# Substitutions in an antibody Fv against a Hypocreales AA1-like domain-containing protein

Target sequence: MRAFTAITALFAAAVAAAPAPPKEDVWVSNFLVRKTSGVDGTAVQVVSFDIPSFHCEVSNPDFPSAATQCEGGSTYFFSLVPSTEEGVEFGLEITRYFKDGSVLFGSGAVPTVCRAGGNGATDYVCTQTTPVGIFIFPQ

Starting Fv: VH: QVQLVQSGAEVKKPGASVKVSCKASGYTFTEWGIHWVRQAPGQGLEWMGRIQPESGSAKYAPRLQDRVTMTRDTSTSTVYMELSSLRSEDTAVYYCARLHGADRDYWGQGTTVTVSS VL: DVVMTQSPLSLPVTLGQPASISCKSSQSVEILEGMTFLNWFQQRPGQSPRRLIYEASSRFSGVPDRFSGSGSGTDFTLKISRVEAEDVGVYYCMQHLDLIYTFGQGTRLEIK

Here is the predicted structure of the unmutated complex.
């Protein structure tokens, strides 16, 4: 399992923990949200996306969502949030944890186009329209 | 060398606001978060919040979030902490600090704010 | 909110004797197996705080090996194997999971 290899590397680094980088540009691809949107607000059935080396997904989160670990024992966590950018519905907050207790955090808008999902008048599938890099910085 | 140099002591009346500055030097200002921590006389440390200078994004302690605002000016490598609606219990030494993982910590010299009538 | 509770709040110790300070969090400060976001700070009289321990048990550079941290989940301990005069001050645990930093109330260490 890749998780055992990563755990072994973390224990080997415990002798002299490697410093976190001063920043990271996290490229988001294949971002998708399935939602119902109507007079009662927005309910999210799934959010999924890829970052380099990891798939990130959560089913039936609240919106805004609680921090969720990306797959594969990843040190990356995400939250789906309302975007602060005009004309963009969704944003992502990205957090990365390091063994030495350092944390990188950042957020960015993820532009989508939404189409009927096929399960009623309020069912939508929203997919990413443009490449997105989200910078995360030391906290 | 990394330095955080804070503005001088302040004396304020209840209901006023105070704005404390923290000027950073010796590193790339925008790449590191700056925290604010205060300590009332004879009391413990209280984290107030953190600002990330690149984005200007701030996170505040829930107990203070209605009264505290953190800002920065990247052209002068300076962060600011403003605390409004001051009360006598806000009398404290206010520190800015760069705290990150296993990296060396850096603290400002502290700024005494006294709130009295 | 995570609440950090220290005991004792006052700790008189004879020079050369061990000291032990407890810190309990209201919820786990551990994320991923083996990542614990618990720190210990020392504040000497009239000085700004100094971090001693990160990741529950790792000493900061320049911190004497008489200081050690231990614990996991919600229960943590700072130990000083032999107290020296320069160790007088207040000790704080601090957690920073979820980007919110929370200090304990502090433990005042005094020489008897």
């Amino acid at each position: 399992m890749r998780a055992f290899t990563a755990i072994t590397a973390l224990f080997a680094a415990a002798v002299a923990a490697a410093p976190a980088p001063p920043k990271e540009d996290v490229w988001v691809s294949n971002f998708l949200v399935r939602k119902t949107s109507g007079v009662d607000g927005t309910a999210v059935q799934v959010v999924s996306f890829d970052i380099p080396s990891f798939h990130c997904e959560v089913s039936n989160p609240d919106f805004p969502s609680a921090a969720t670990q990306c797959e594969g024992g990843s040190t990356y966590f995400f939250s789906l949030v309302p975007s602060t950018e005009e004309g963009v519905e969704f944003g992502l907050e990205i957090t990365r944890y390091f063994k030495d207790g350092s944390v990188l955090f950042g957020s960015g808008a993820v532009p989508t186009v939404c189409r009927a999902g096929g399960n009623g008048a309020t069912d939508y599938v929203c997919t990413q329209t443009t490449p997105v890099g989200i910078f995360i910085f030391p906290q | 060398q990394v330095q955080l140099v804070q503005s001088g002591a302040e004396v304020k009346k209840p209901g006023a606001s105070v704005k404390v500055s923290c000027k950073a030097s010796g590193y790339t200002f925008t790449e590191w978060g700056i925290h604010w921590v205060r300590q009332a006389p004879g009391q413990g440390l209280e984290w107030m919040g953190r600002i990330q200078p690149e984005s200007g994004s701030a996170k505040y302690a829930p107990r203070l979030q209605d009264r505290v605002t953190m800002t920065r000016d990247t052209s002068t490598s300076t962060v600011y902490m403003e605390l409004s609606s001051l009360r006598s219990e806000d009398t404290a030494v206010y520190y800015c600090a760069r705290l990150h993982g296993a990296d060396r910590d850096y603290w400002g010299q502290g700024t005494t704010v006294t709130v009295s009538s | 909110d995570v609440v950090m509770t220290q005991s004792p709040l006052s700790l008189p110790v004879t020079l050369g004797q061990p000291a032990s300070i407890s810190c309990k969090s209201s919820q786990s400060v551990e994320i991923l197996e083996g990542m614990t976001f618990l720190n210990w700070f020392q504040q000497r009289p009239g000085q700004s705080p100094r971090r001693l321990i990160y990741e529950a048990s790792s000493r900061f550079s320049g911190v004497p090996d008489r200081f050690s941290g231990s614990g996991s989940g919600t229960d943590f301990t700072l130990k000083i194997s032999r107290v020296e005069a320069e160790d007088v001050g207040v000790y704080y645990c601090m957690q920073h999971l979820d980007l919110i930093y929370t200090f304990g109330q502090g433990t005042r260490l005094e020489i008897k």

The site comprises target strands bearing Tyr97, Phe105 and Phe137, the Lys99–Asp100 turn and the terminal Gln139. Binder residues are prefixed VH or VL and numbered sequentially along each chain; unprefixed residues are the target's. All structures and binding changes are computed, and none is confirmed by measurement. Each step starts from the baseline, the best design so far, and only improvements are carried forward.

## Step 1: VH Gln52→Phe + VL Met35→Asp

VH Gln52 rests on Phe137, and VL Met35 on Tyr97, Phe98 and Lys99. Carrying both substitutions, the Fv is predicted to bind less well than the baseline. No reliable pose emerges; placing a carboxylate against aromatic rings may be costly.

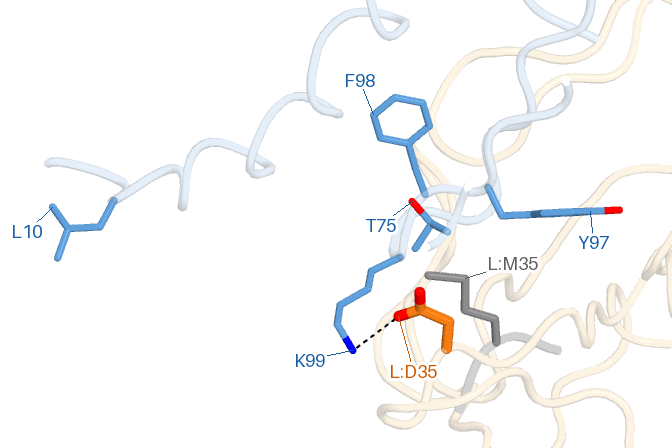
VL Met35→Asp near Tyr97, Phe98 and Lys99, with the old side chain gray, the new orange and the target blue. The close-ups each come from a single predicted structure, whose polar contacts are dashed; the text goes by what most predictions agree on, which may be fewer bonds.

## Step 2: VH Glu31→Tyr + VH His100→Asn

VH Glu31 touches Pro22, while VH His100 lies against Ser102 and Pro138. For this variant, predicted binding strength shrinks sharply. The pose is uncertain, but losing a ring beside Pro138 could contribute.

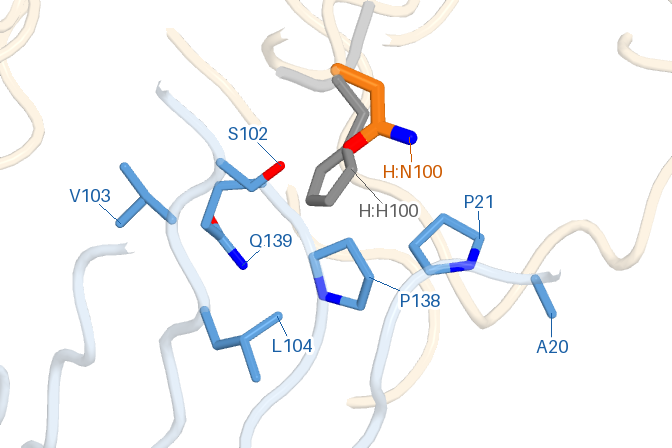
VH His100→Asn near Ser102 and Pro138.

## Step 3: VH Gln52→Asn + VL Ile31→Phe

VH Gln52 contacts Phe137; VL Ile31 contacts Phe77 and Tyr97. On this prediction, the pair would make binding much weaker. Without a dependable structure, shortened reach and aromatic crowding remain conjectures.

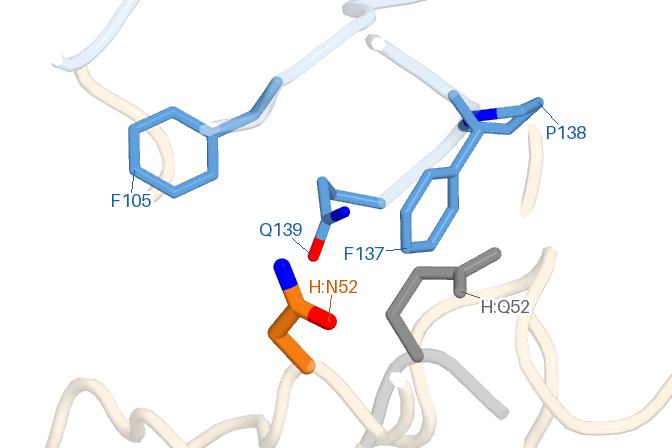
VH Gln52→Asn near Phe137 and Pro138.

## Step 4: VL Phe37→Leu + VL Tyr54→Asp

VL Phe37 covers Tyr97, Gly101 and Val103, and framework residue VL Tyr54 meets Asp100. The substitutions are expected to make a looser binder. VL Leu37 reaches only Tyr97, VL Asp54 stays against Asp100, and VH Ala102 loses its backbone hydrogen bond to Asp100. Reduced packing and charge repulsion are plausible causes.

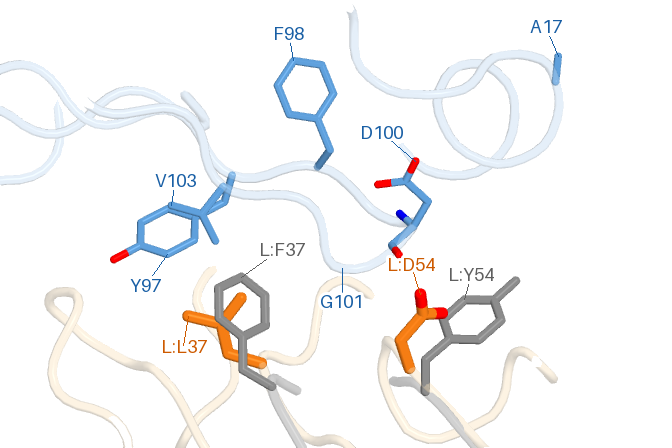
VL Phe37→Leu + VL Tyr54→Asp near Tyr97, Asp100 and Val103.

## Step 5: VH Glu31→Phe + VL Leu99→Gln

VH Glu31 touches Pro22; VL Leu99 sits against Val103, Phe105 and Gln139. In this model, the pair appears to leave the Fv far worse at binding. Its placement is unresolved, though a polar amide may suit this largely hydrophobic patch poorly.

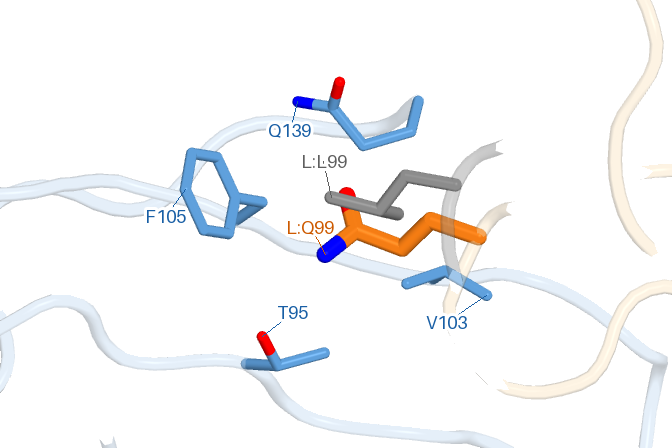
VL Leu99→Gln near Val103, Phe105 and Gln139.

## Step 6: VH Trp32→Tyr + VL His96→Asn

VH Trp32 grazes Pro138, and VL His96 packs against Gly101 and hydrogen-bonds to its backbone. Against the baseline, computed binding is better, and both substitutions are kept. VH Tyr32 still grazes Pro138, and VL Asn96 retains the bond. VH Lys59 gains a Glu93 salt bridge and Phe105 packing, while VL contacts with Val103 lapse. The smaller side chains may let the Fv settle differently.

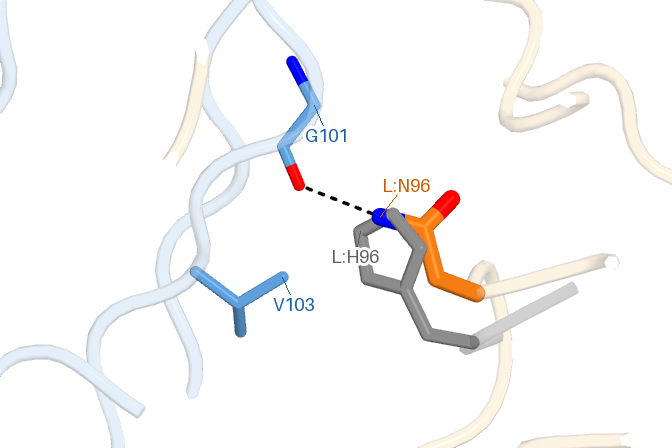
VL His96→Asn near Gly101 and Val103.

## Step 7: VH Arg50→Leu + VL Tyr54→Lys

VH Arg50 hydrogen-bonds to Gln139; VL Tyr54 rests on Asp100. Carrying this pair, the Fv is about unchanged in predicted binding, so the baseline stands. VH Leu50 contacts Phe105 instead, and VL Lys54 bonds to the Asp100 backbone. Gains and losses may cancel.

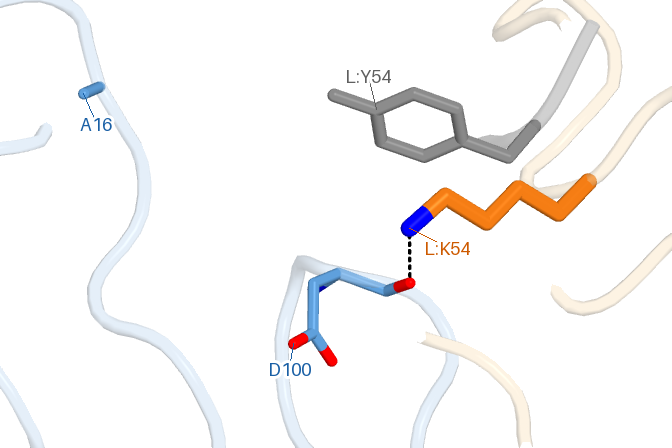
VL Tyr54→Lys near Asp100.

## Step 8: VH His35→Thr + VH Gly101→Arg

VH His35 hydrogen-bonds to the Gln139 backbone, and VH Gly101 skims Asp100, Gly101 and Ser102. For this variant, modelled binding strength falls steeply. No trustworthy pose results; threonine may be too short for the bond, and arginine too bulky for the turn.

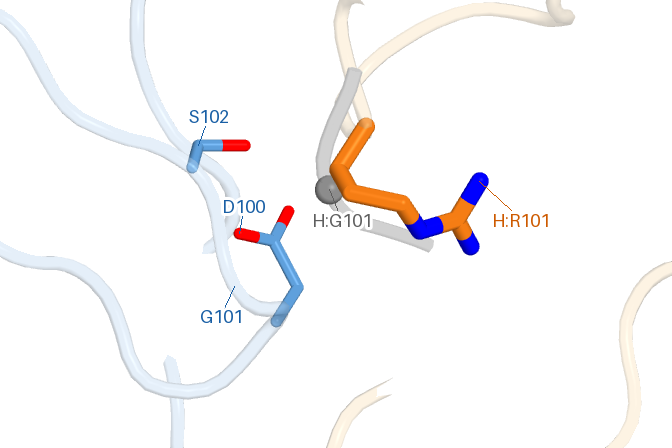
VH Gly101→Arg near Asp100, Gly101 and Ser102.

## Step 9: VH Lys59→Trp + VH Gly101→Arg

VH Lys59 pairs with Glu93 and touches Phe105, while VH Gly101 borders the turn. On this prediction, the substitutions would make binding much weaker. The geometry is uncertain, but tryptophan cannot form the salt bridge, and arginine may again crowd the turn.

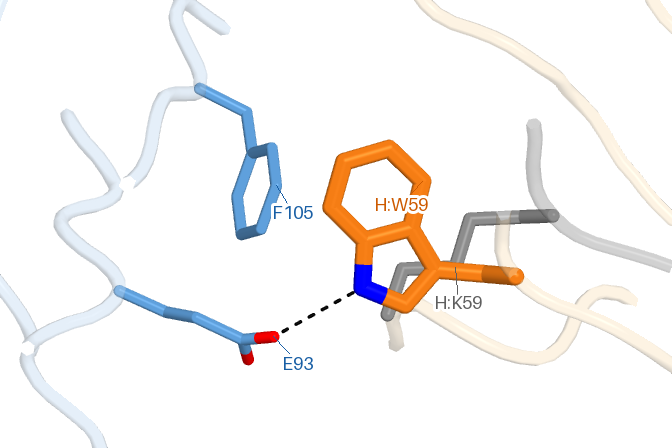
VH Lys59→Trp near Glu93 and Phe105.

## Step 10: VH Glu31→Asp + VH Asp103→Glu

VH Glu31 touches Pro22; VH Asp103 has no persistent target contact. The pair is expected to make a tighter binder and joins the baseline. VH Asp31 still meets Pro22, VH Glu103 remains unengaged, and the VH Lys59 salt bridge disappears. These contacts do not explain the gain.

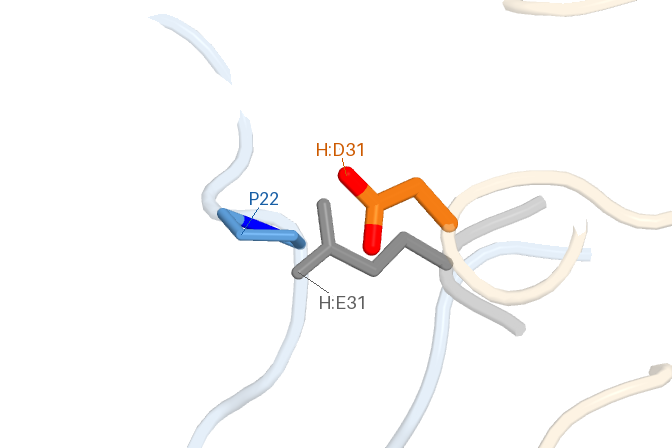
VH Glu31→Asp near Pro22.

## Step 11: VH Lys59→Leu + VL Met35→Leu

VH Lys59 lies on Phe105, and VL Met35 spans Thr75, Tyr97, Phe98 and Lys99. In this model, the pair appears to leave the Fv worse at binding. VH Leu59 makes no lasting contact, VL Leu35 keeps only Lys99, and VL Asn96 loses its Gly101 bond. Branched leucine probably lacks the reach of either original.

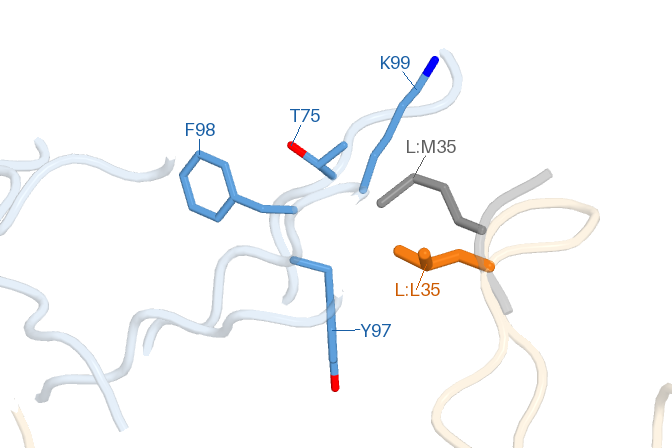
VL Met35→Leu near Thr75, Tyr97, Phe98 and Lys99.

## Step 12: VH Gln52→Glu + VL Leu97→Val

VH Gln52 touches Phe137 and Gln139 and bonds to the Pro138 backbone; VL Leu97 meets Tyr97 through packing and a backbone hydrogen bond. Against the baseline, computed binding is worse. VH Glu52 keeps only Phe137, and VL Val97 only its bond. One likely factor is that glutamate cannot donate a hydrogen bond to the Pro138 carbonyl.

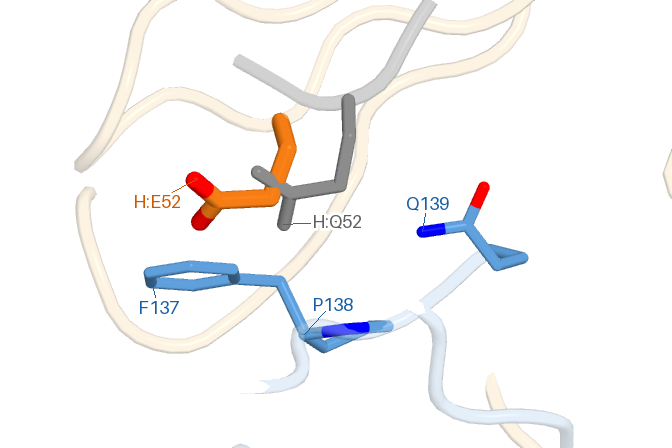
VH Gln52→Glu near Phe137, Pro138 and Gln139.

## Step 13: VH His100→Tyr + VL Leu97→Phe

VH His100 contacts Ser102 and Pro138, and VL Leu97 contacts Tyr97. Carrying both substitutions, the Fv improves in predicted binding and becomes the baseline. VH Tyr100 additionally reaches Gln139, VL Phe97 retains just the backbone bond, and VH Lys59 regains Glu93. The larger ring at VH 100 may help, although its effect is not isolated.

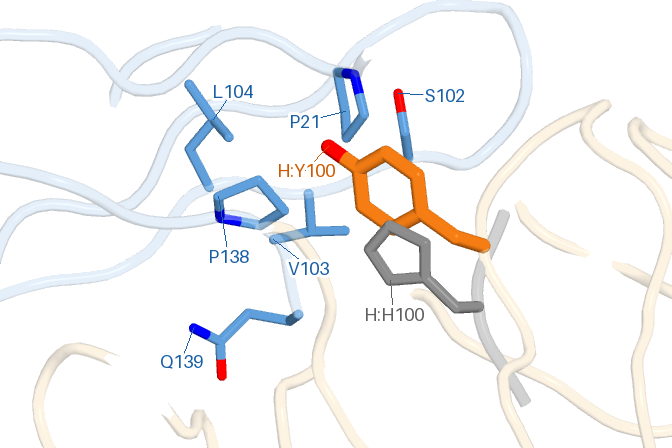
VH His100→Tyr near Ser102, Pro138 and Gln139.

## Step 14: VH Leu99→Ile + VH Gly101→Arg

VH Leu99 brushes Gln139, and VH Gly101 lightly contacts the turn. For this variant, predicted binding strength drops greatly. No pose is convincing. VH Arg101 is common to three large losses, which implicates it, though it is never tested alone.

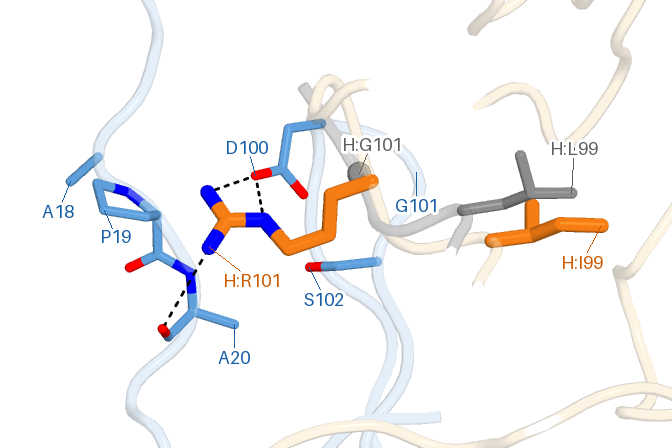
VH Leu99→Ile + VH Gly101→Arg, with Pro19, Asp100, Gly101 and Ser102.

## Step 15: VH Arg50→Val + VH Glu54→Trp

VH Arg50 bonds to Gln139; VH Glu54 pairs with Lys23 and touches Phe137. On this prediction, the pair would make binding much weaker. VH Val50 and VH Trp54 preserve the packing but lose the hydrogen bond and salt bridge. Those losses probably outweigh new bonds from VH Gln52 to the target backbone.

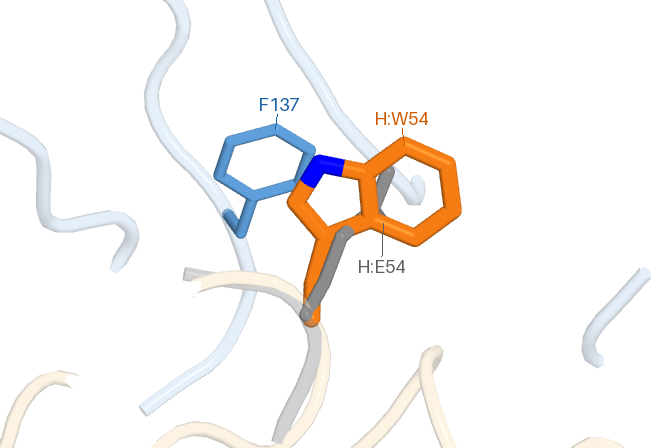
VH Glu54→Trp near Phe137, with the old binder superimposed on the new pose.

## Final design

The best design comes from step 13 and carries VH Glu31→Asp + VH Trp32→Tyr + VH His100→Tyr + VH Asp103→Glu + VL His96→Asn + VL Leu97→Phe. It has a confidently modelled interface and is predicted to bind far better than the start.

Final Fv: VH: QVQLVQSGAEVKKPGASVKVSCKASGYTFTDYGIHWVRQAPGQGLEWMGRIQPESGSAKYAPRLQDRVTMTRDTSTSTVYMELSSLRSEDTAVYYCARLYGAERDYWGQGTTVTVSS VL: DVVMTQSPLSLPVTLGQPASISCKSSQSVEILEGMTFLNWFQQRPGQSPRRLIYEASSRFSGVPDRFSGSGSGTDFTLKISRVEAEDVGVYYCMQNFDLIYTFGQGTRLEIK

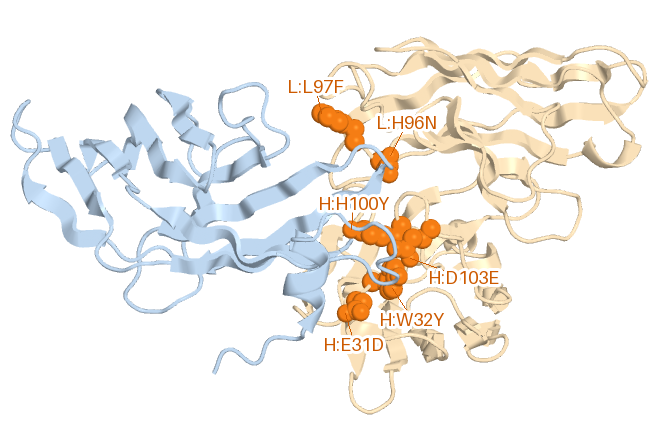
The final complex, with the target pale blue, the binder pale orange and substituted side chains as orange spheres.

## What the predictions favor

Because substitutions come in pairs, single-position preferences are inferences. Around Tyr97 and Phe105, the predictions favor hydrophobic cover from VL Ile31, VL Met35, VL Phe37 and VL Leu99. At Pro138 and Gln139, they favor an aromatic VH Tyr100 and hydrogen-bond donors at VH His35 and VH Gln52. VH Arg50 also bonds here, although leucine is tolerated alongside VL Lys54. Compact VL Asn96 and VH Ala102 hold the turn, while VH Glu54, VH Lys59 and VL Glu55 complement the charges of Lys23, Glu93 and Lys99, respectively.

The predictions argue against arginine at VH 101, aromatics at VH 31, an acid facing Asp100, shorter side chains at VL 35 or VL 37, and replacing VH Gln52, VH Glu54 or VH Lys59.